# A minibinder against an antibiotic biosynthesis monooxygenase

The starting design is an 84-residue minibinder that rests its helices 1 and 3 against its target, an antibiotic biosynthesis monooxygenase from Xanthomonadaceae (possibly one domain of the protein). Every structure and effect on binding described here comes from computation, not experiment.

Target: MKLDDWFGGANIVEARAKIVAILTAKPGQARALEELLRGMVAPSRAEPGNLRWDIWQDSAEPGRFVLDELYRDQAAVAAHRGTAHFQHYLAVIDTLAQRQAHVVLPFVVADLVPAPSTREPKPGDAT

Starting design: NAEKSEAQRRREAARAVERLIGAVGKALQEKGPSRELRRYLRRLRRLARRSDDRYLIVEILGMMKVVRRELERRRAAGEDDDDQ

Structure prediction before any mutation:
């Protein structure tokens, strides 16, 4: 499988895009980090292409947060990264936390849709 | 020592990619001229060629496809504002 085969054509442009970020507060910065992240919620969720923007907290390390972000497509991710709230976040986050962030795409799996009489699985679905 | 660590270089490169993608996203939202999008496409291409980070390359190539698709849409719709 060549990279272009999975990222070429309409699939990468139209596929859902997810961002998973892990943020571990630096010493003394947990409260500031929490405040920054809370301020991101409403404006990120208001973006037309955002489908999810949730904060999860590590069950064992209260200064570690996980961002669960879902966007309609790659253009929506780009739009998010162009917002003022994202630009502010990006400008300050490294002073508050160690950050790992990954843009991830759907992994093709079996997509068996119970038929309402006329739908067939699409070519290319993993079954 | 005076040299940046590998991890620090990777973080700095990732931040630069995030900023450039953000600039592209803003240009797309504001319906910026096709000349501007083509300049971003060239910058993305240069960044991809210089990178040795597979994850960053994938993000850059994905964004290049987004920009190319928008430019193609404009051309097909007669909305291309480039000088001929």

On binder helix 1, Arg15 forms a salt bridge with target Asp94, Glu18 pairs with target Arg81 and Arg99, and Ile21 lies against target Ala78 and Arg81. On binder helix 3, Glu59 also pairs with target Arg81, while Lys65 and Arg69 reach target Asp4 and Glu14, respectively.

Each trial mutates the binder and is compared with the reference, the best design so far.

## Glycines in the helices and a loop

Q: Is the G22D variant predicted to bind the target more strongly?

A: No, it is predicted to bind far more weakly. Gly22, on binder helix 1, grazes target Ala78, Arg81, Gly82 and Gln87. With aspartate, the binder has no reliable placement. A plausible reason is that the helices approach too closely here to admit a larger side chain. Gly22 stays.

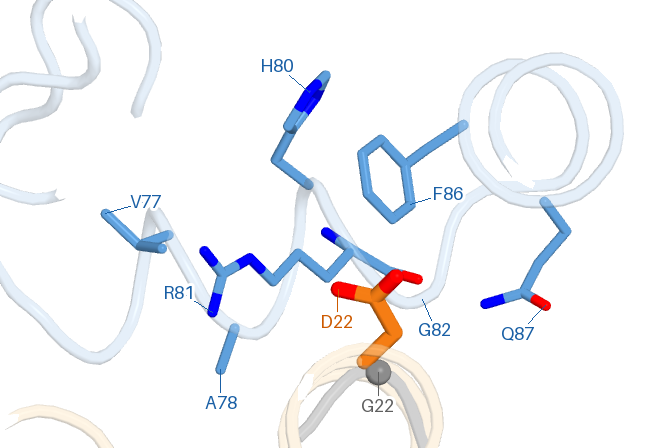
G22D laid onto the earlier design's pose near target Ala78, Arg81, Gly82 and Gln87, with the old side chain gray, the new one orange and target residues blue. The close-ups each come from a single predicted structure, whose polar contacts are dashed; the discussion ignores those that don't recur across predictions.

Q: Does G32D disrupt the binder's modelled association with the target?

A: Yes, the predicted association weakens, and the pose becomes uncertain. Binder Gly32 sits in a loop without lasting target contact, so contacts do not explain the result. The reference is unchanged.

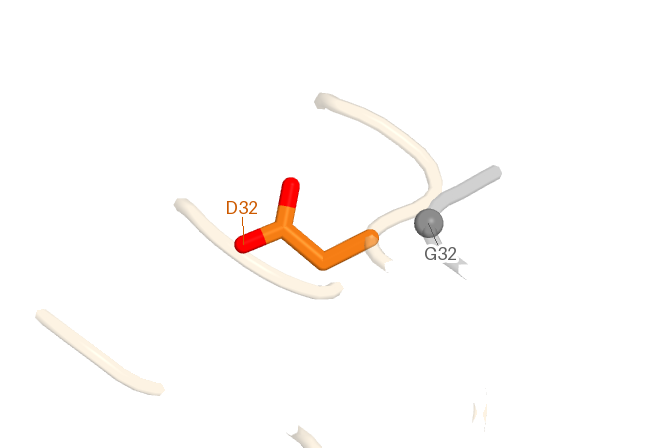
G32D, with no target residue close enough to be drawn.

Q: Is the binder expected to bind better with G62Y?

A: No, it is expected to bind far worse. Gly62, on binder helix 3, only brushes target Ile12, and the tyrosine variant finds no dependable pose. A long, rigid aromatic side chain may not fit the gap. The mutation is dropped.

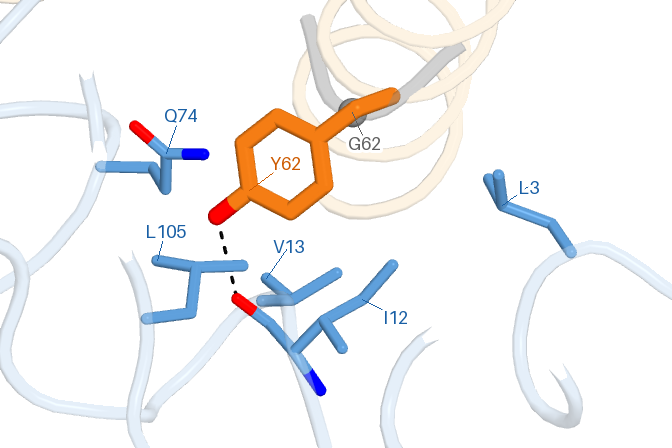
G62Y near target Leu3, Ile12, Val13 and Gln74.

## Around target Arg81 and the N-terminal segment

Q: Do R19Y and E59D together sacrifice predicted binding strength?

A: Yes, a great deal of it. Binder Arg19, on helix 1, skims target Leu90, while binder Glu59 pairs with target Arg81 and touches Val103. The variant cannot be placed with confidence. Aspartate keeps the charge but may be too short for the salt bridge, although the tyrosine could equally be responsible. Neither is kept.

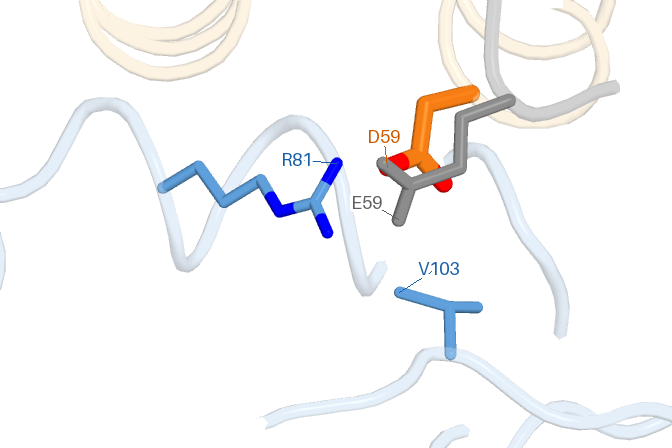
E59D beside target Arg81 and Val103.

Q: Do E59K and K65R do anything to computed binding?

A: Yes, they weaken it sharply, leaving no trustworthy pose. E59K puts a positive charge where the binder paired with target Arg81, which probably causes repulsion. K65R keeps its charge but enlarges a side chain that bridged to target Asp4, hydrogen-bonded to the Phe7 backbone and lay along Phe7, Ile12 and Val13. The two effects cannot be separated, and both mutations are dropped.

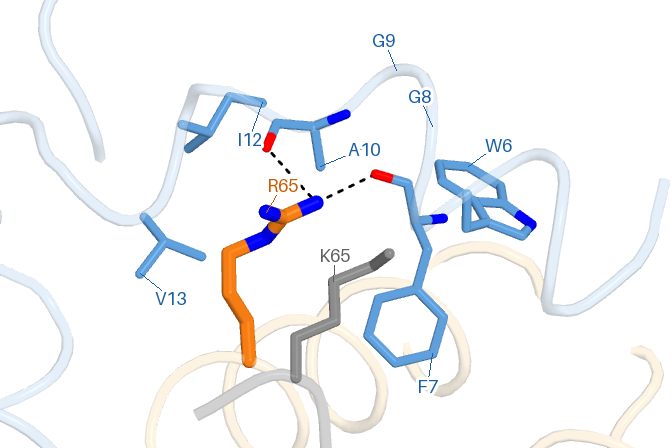
K65R near target Trp6, Phe7, Ile12 and Val13.

Q: Should the variant with I21W and K26Y bind worse than the reference?

A: Yes, far worse by prediction. On binder helix 1, Ile21 fits against target Ala78 and Arg81, and Lys26 just reaches target Gly82. With both aromatic residues, no convincing pose emerges. Crowding against the target helix is a reasonable guess, but neither mutation can be singled out. The reference stands.

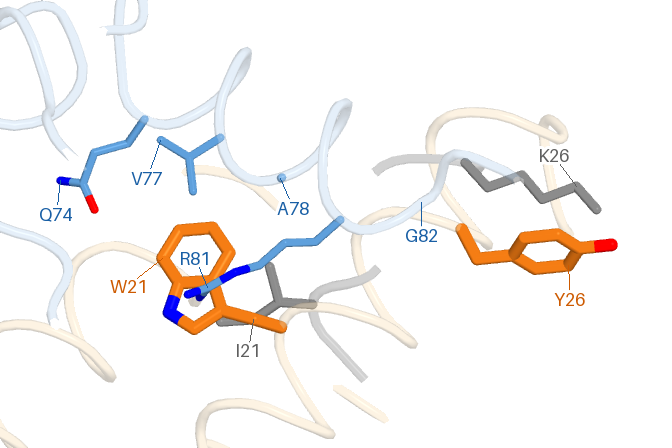
I21W and K26Y near target Ala78, Arg81 and Gly82.

## Helix 1 opposite target Asp94 and Arg99

Q: Is the variant with R11A and R15T predicted to bind more strongly?

A: Yes, much more strongly, in the prediction. Binder Arg11 has no persistent target contact, and Ala11 lightly touches target Asp94 and Arg99. Binder Arg15 pairs with target Asp94 but also brings its positive charge near Arg99. Thr15 hydrogen-bonds to both and keeps the contact with target Leu90.

Elsewhere, binder Glu18 gains contact with target Phe86, and binder Lys65 loses contact with target Ile12. Relief of charge repulsion may contribute, though this trial cannot divide the credit. The variant becomes the reference.

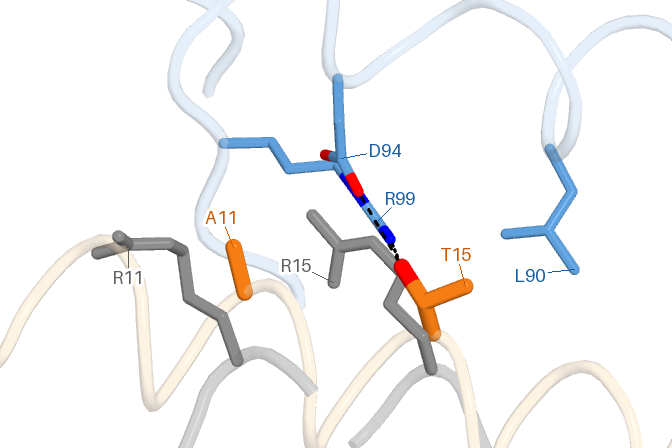
R15T and R11A beside target Leu90, Asp94 and Arg99.

Q: Does A11L disrupt the modelled association?

A: Yes, it is predicted to weaken. Leucine presses more fully on target Asp94 and Arg99 than alanine does, and binder Arg54 gains contact with target Trp6. The added contact does not pay, perhaps because leucine covers charged groups without offering them hydrogen bonds. Ala11 stays.

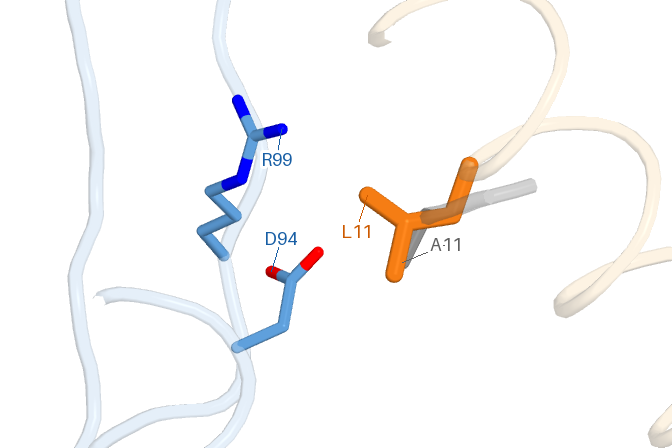
A11L beside target Asp94 and Arg99.

Q: Is the binder expected to bind better with T15R?

A: No, far worse is expected. Arginine replaces the threonine that hydrogen-bonds to target Asp94 and Arg99, and the pose is no longer reliable. Because Ala11 remains, this reversal isolates position 15 and shows that threonine matters in this background. A short, neutral hydroxyl side chain probably suits the oppositely charged pair better than a long positive one. Thr15 stays.

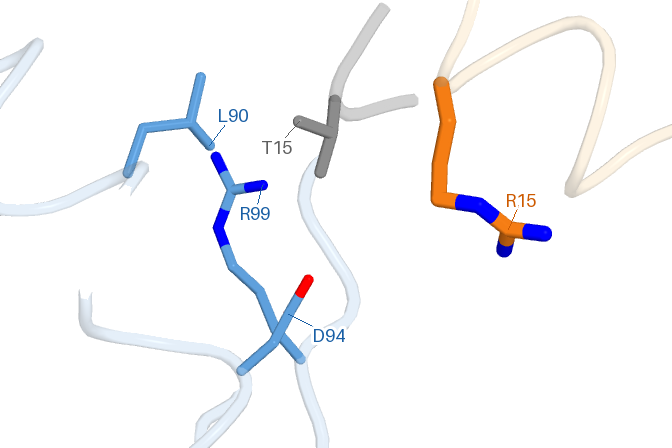
T15R near target Leu90, Asp94 and Arg99.

Q: Do A14R and K26L sacrifice predicted binding strength?

A: No, predicted strength improves. Binder Ala14 hardly reaches target Arg99, whereas Arg14 lies against it, despite bringing a like charge near target Arg81. Further along helix 1, Leu26 settles against target Gly82, which lysine only grazed. Either closer fit could account for the gain. Both mutations enter the reference.

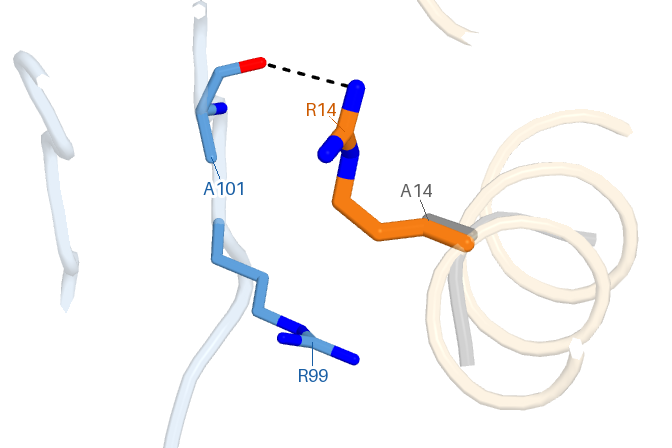
A14R near target Arg99 and Ala101.

## The middle of the interface and the loop

Q: Does I21Y do anything to computed binding?

A: Yes, it weakens it greatly. Binder Ile21 touches both target Ala78 and Arg81, but tyrosine keeps only Arg81. A new contact between binder Leu61 and target Trp6 does not compensate. The compact, branched side chain seems to fit this helix surface better than a ring. Ile21 stays.

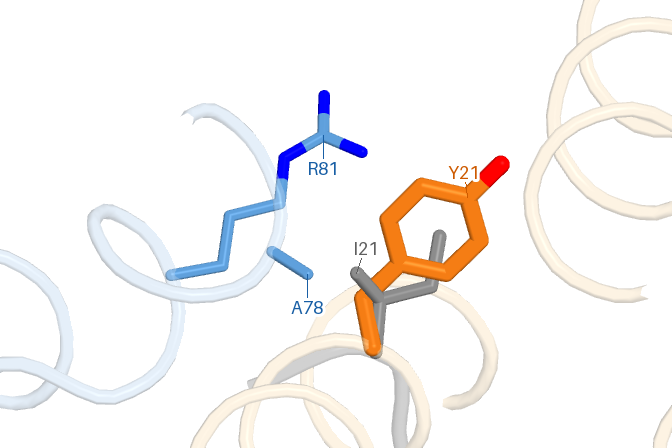
I21Y beside target Ala78 and Arg81.

Q: Should the G62I variant bind worse than the reference?

A: No, it is predicted to bind better. Binder Gly62 makes only glancing contact with target Ile12 and Val13, while isoleucine nestles against target Leu3, Ile12 and Gln74. It probably fills a largely hydrophobic gap. Tyrosine's poor result here, in an earlier background, suggests a limit on size or shape. Ile62 is carried forward.

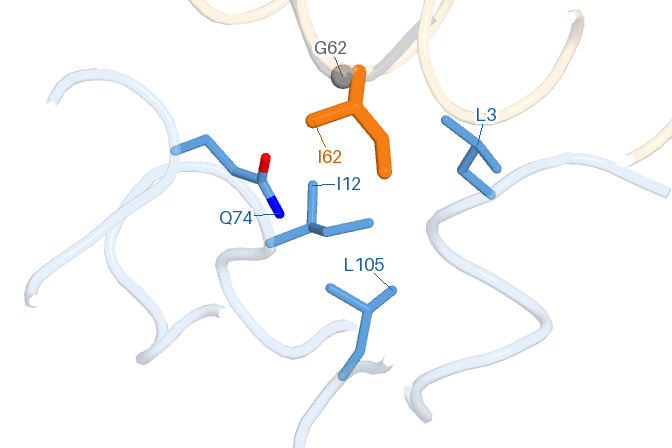
G62I among target Leu3, Ile12, Gln74 and Leu105.

Q: On the current reference, is G32D predicted to give stronger binding?

A: Yes, this time predicted binding is stronger. Neither glycine nor aspartate in this binder loop makes steady target contact, so the interface offers no explanation. The same mutation hurt the starting design, so its effect may depend on background or reflect variability in the prediction. Asp32 joins the reference.

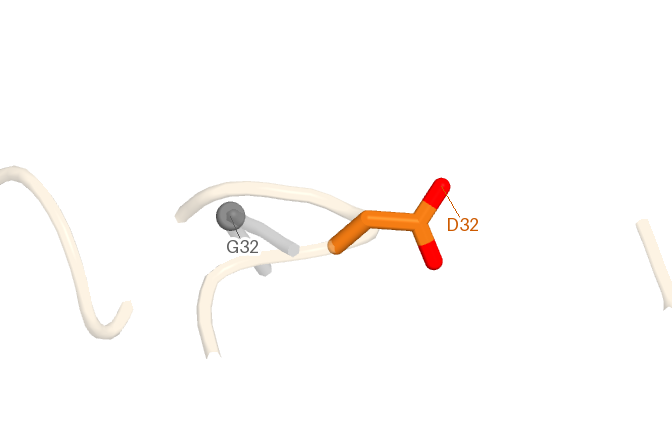
G32D, again with no target residue near enough to be drawn.

## Along the face of helix 1

Q: Does G22Y disrupt the modelled association?

A: Yes, the predicted disruption is severe. Binder Gly22 sits lightly against target Ala78, Arg81 and Gly82. Tyrosine instead meets target Gln87, and the pose shifts. Binder Arg14 leaves target Arg99 and Arg81, and binder Thr15 loses its hydrogen bond to target Asp94. Together with G22D, this suggests there is little room for a side chain here. Gly22 stays.

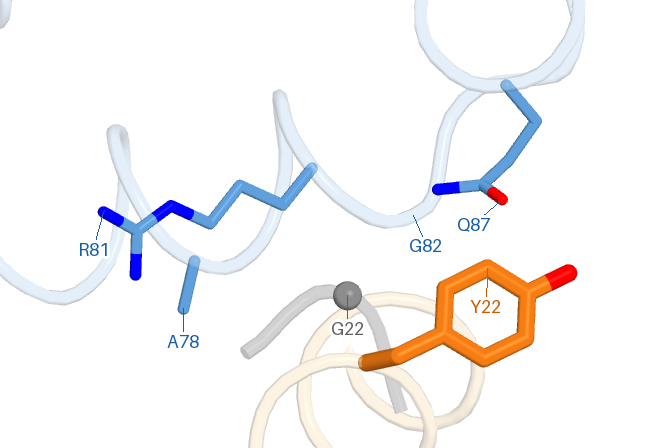
G22Y near target Ala78, Arg81, Gly82 and Gln87.

Q: Is the binder expected to bind better with A11Q?

A: No, predicted binding is about the same. Where alanine makes slight contact, glutamine touches target Asp94 and Gln98 and hydrogen-bonds to Asp94 and the backbone of Ala97 and Arg99. Its polar group may explain why it is tolerated where leucine is not, while the costs of shedding water and fixing a flexible side chain may cancel any gain. Ala11 stays.

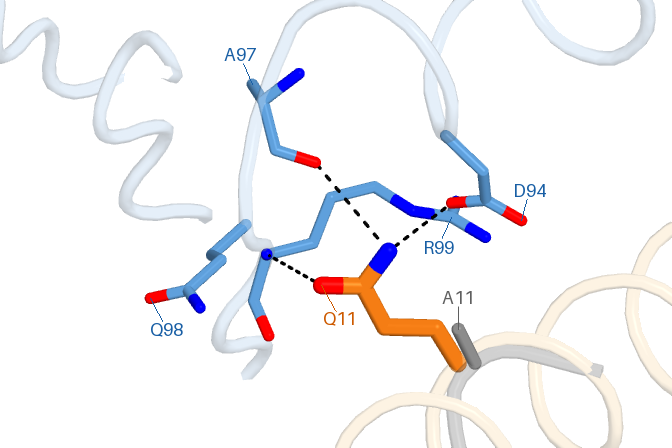
A11Q beside target Asp94, Ala97, Gln98 and Arg99.

Q: Do E18I and I21E sacrifice predicted binding strength?

A: Yes, the predicted loss is large. Binder Ile18 still touches target Arg81 and Phe86, but gives up glutamate's salt bridges to Arg81 and Arg99 and its contact with Leu90. Binder Glu21 forms its own bridge to target Arg81 but loses isoleucine's snug fit against Ala78 and Arg81.

Binder Leu28 gains contact with target Ala75, while binder Arg14 leaves target Arg99 and Arg81, and binder Thr15 loses its bond to target Asp94. Moving the acid along the helix apparently cannot replace the original arrangement, though neither mutation is isolated. Both are dropped.

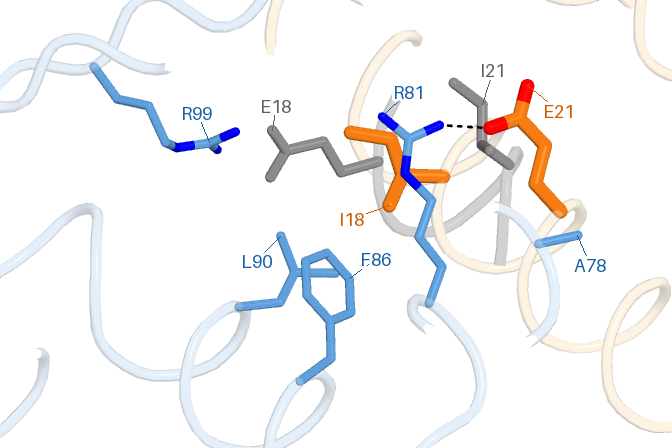
E18I and I21E near target Ala78, Arg81, Phe86, Leu90 and Arg99.

## The resulting design

The best design carries R11A, A14R, R15T, K26L, G32D and G62I. It is predicted to bind far better than the starting design, with a confidently modelled interface.

Final design: NAEKSEAQRRAEARTAVERLIGAVGLALQEKDPSRELRRYLRRLRRLARRSDDRYLIVEILIMMKVVRRELERRRAAGEDDDDQ

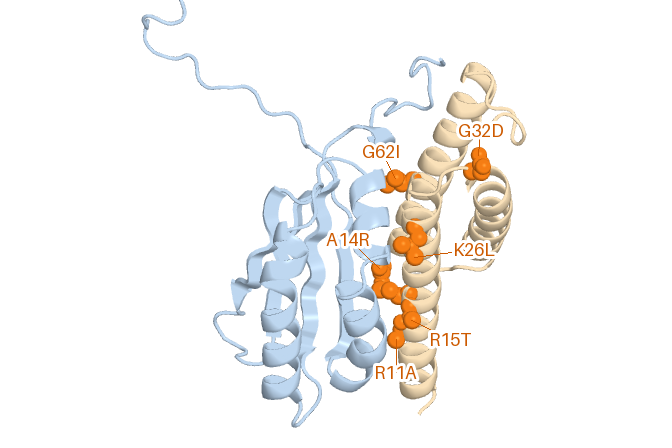
The whole final complex, with the target pale blue, the binder pale orange and side chains that differ from the start as orange spheres.

## What this target wants

On binder helix 1, the predictions favor a short hydrogen-bonding side chain, threonine, at position 15, facing target Asp94 and Arg99. The best design keeps Glu18 between target Arg81 and Arg99, a branched hydrophobic Ile21 against target Ala78, and glycine at position 22. Position 11 accepts alanine or glutamine. Arg14 and Leu26 are favored as a pair.

On binder helix 3, the predictions favor a medium-sized hydrophobic residue, isoleucine, at position 62, against target Ile12 and Gln74. Glu59 retains its salt bridge to target Arg81, though it was never changed alone. In the final model, binder Tyr55 hydrogen-bonds to target His102, Met63 touches target Ala78, Lys65 and Val66 lie against target Val13, and Arg69 pairs with target Glu14. Loop residue Asp32 offers no general lesson.

The predictions argue against leucine at binder position 11, arginine at 15, tyrosine at 21 or 62, and aspartate or tyrosine at 22. Variants that alter Glu18 or Glu59 also fare badly, always alongside another mutation. Added contacts alone do not ensure better predicted binding: the side chain has to suit both the space and the charges around it.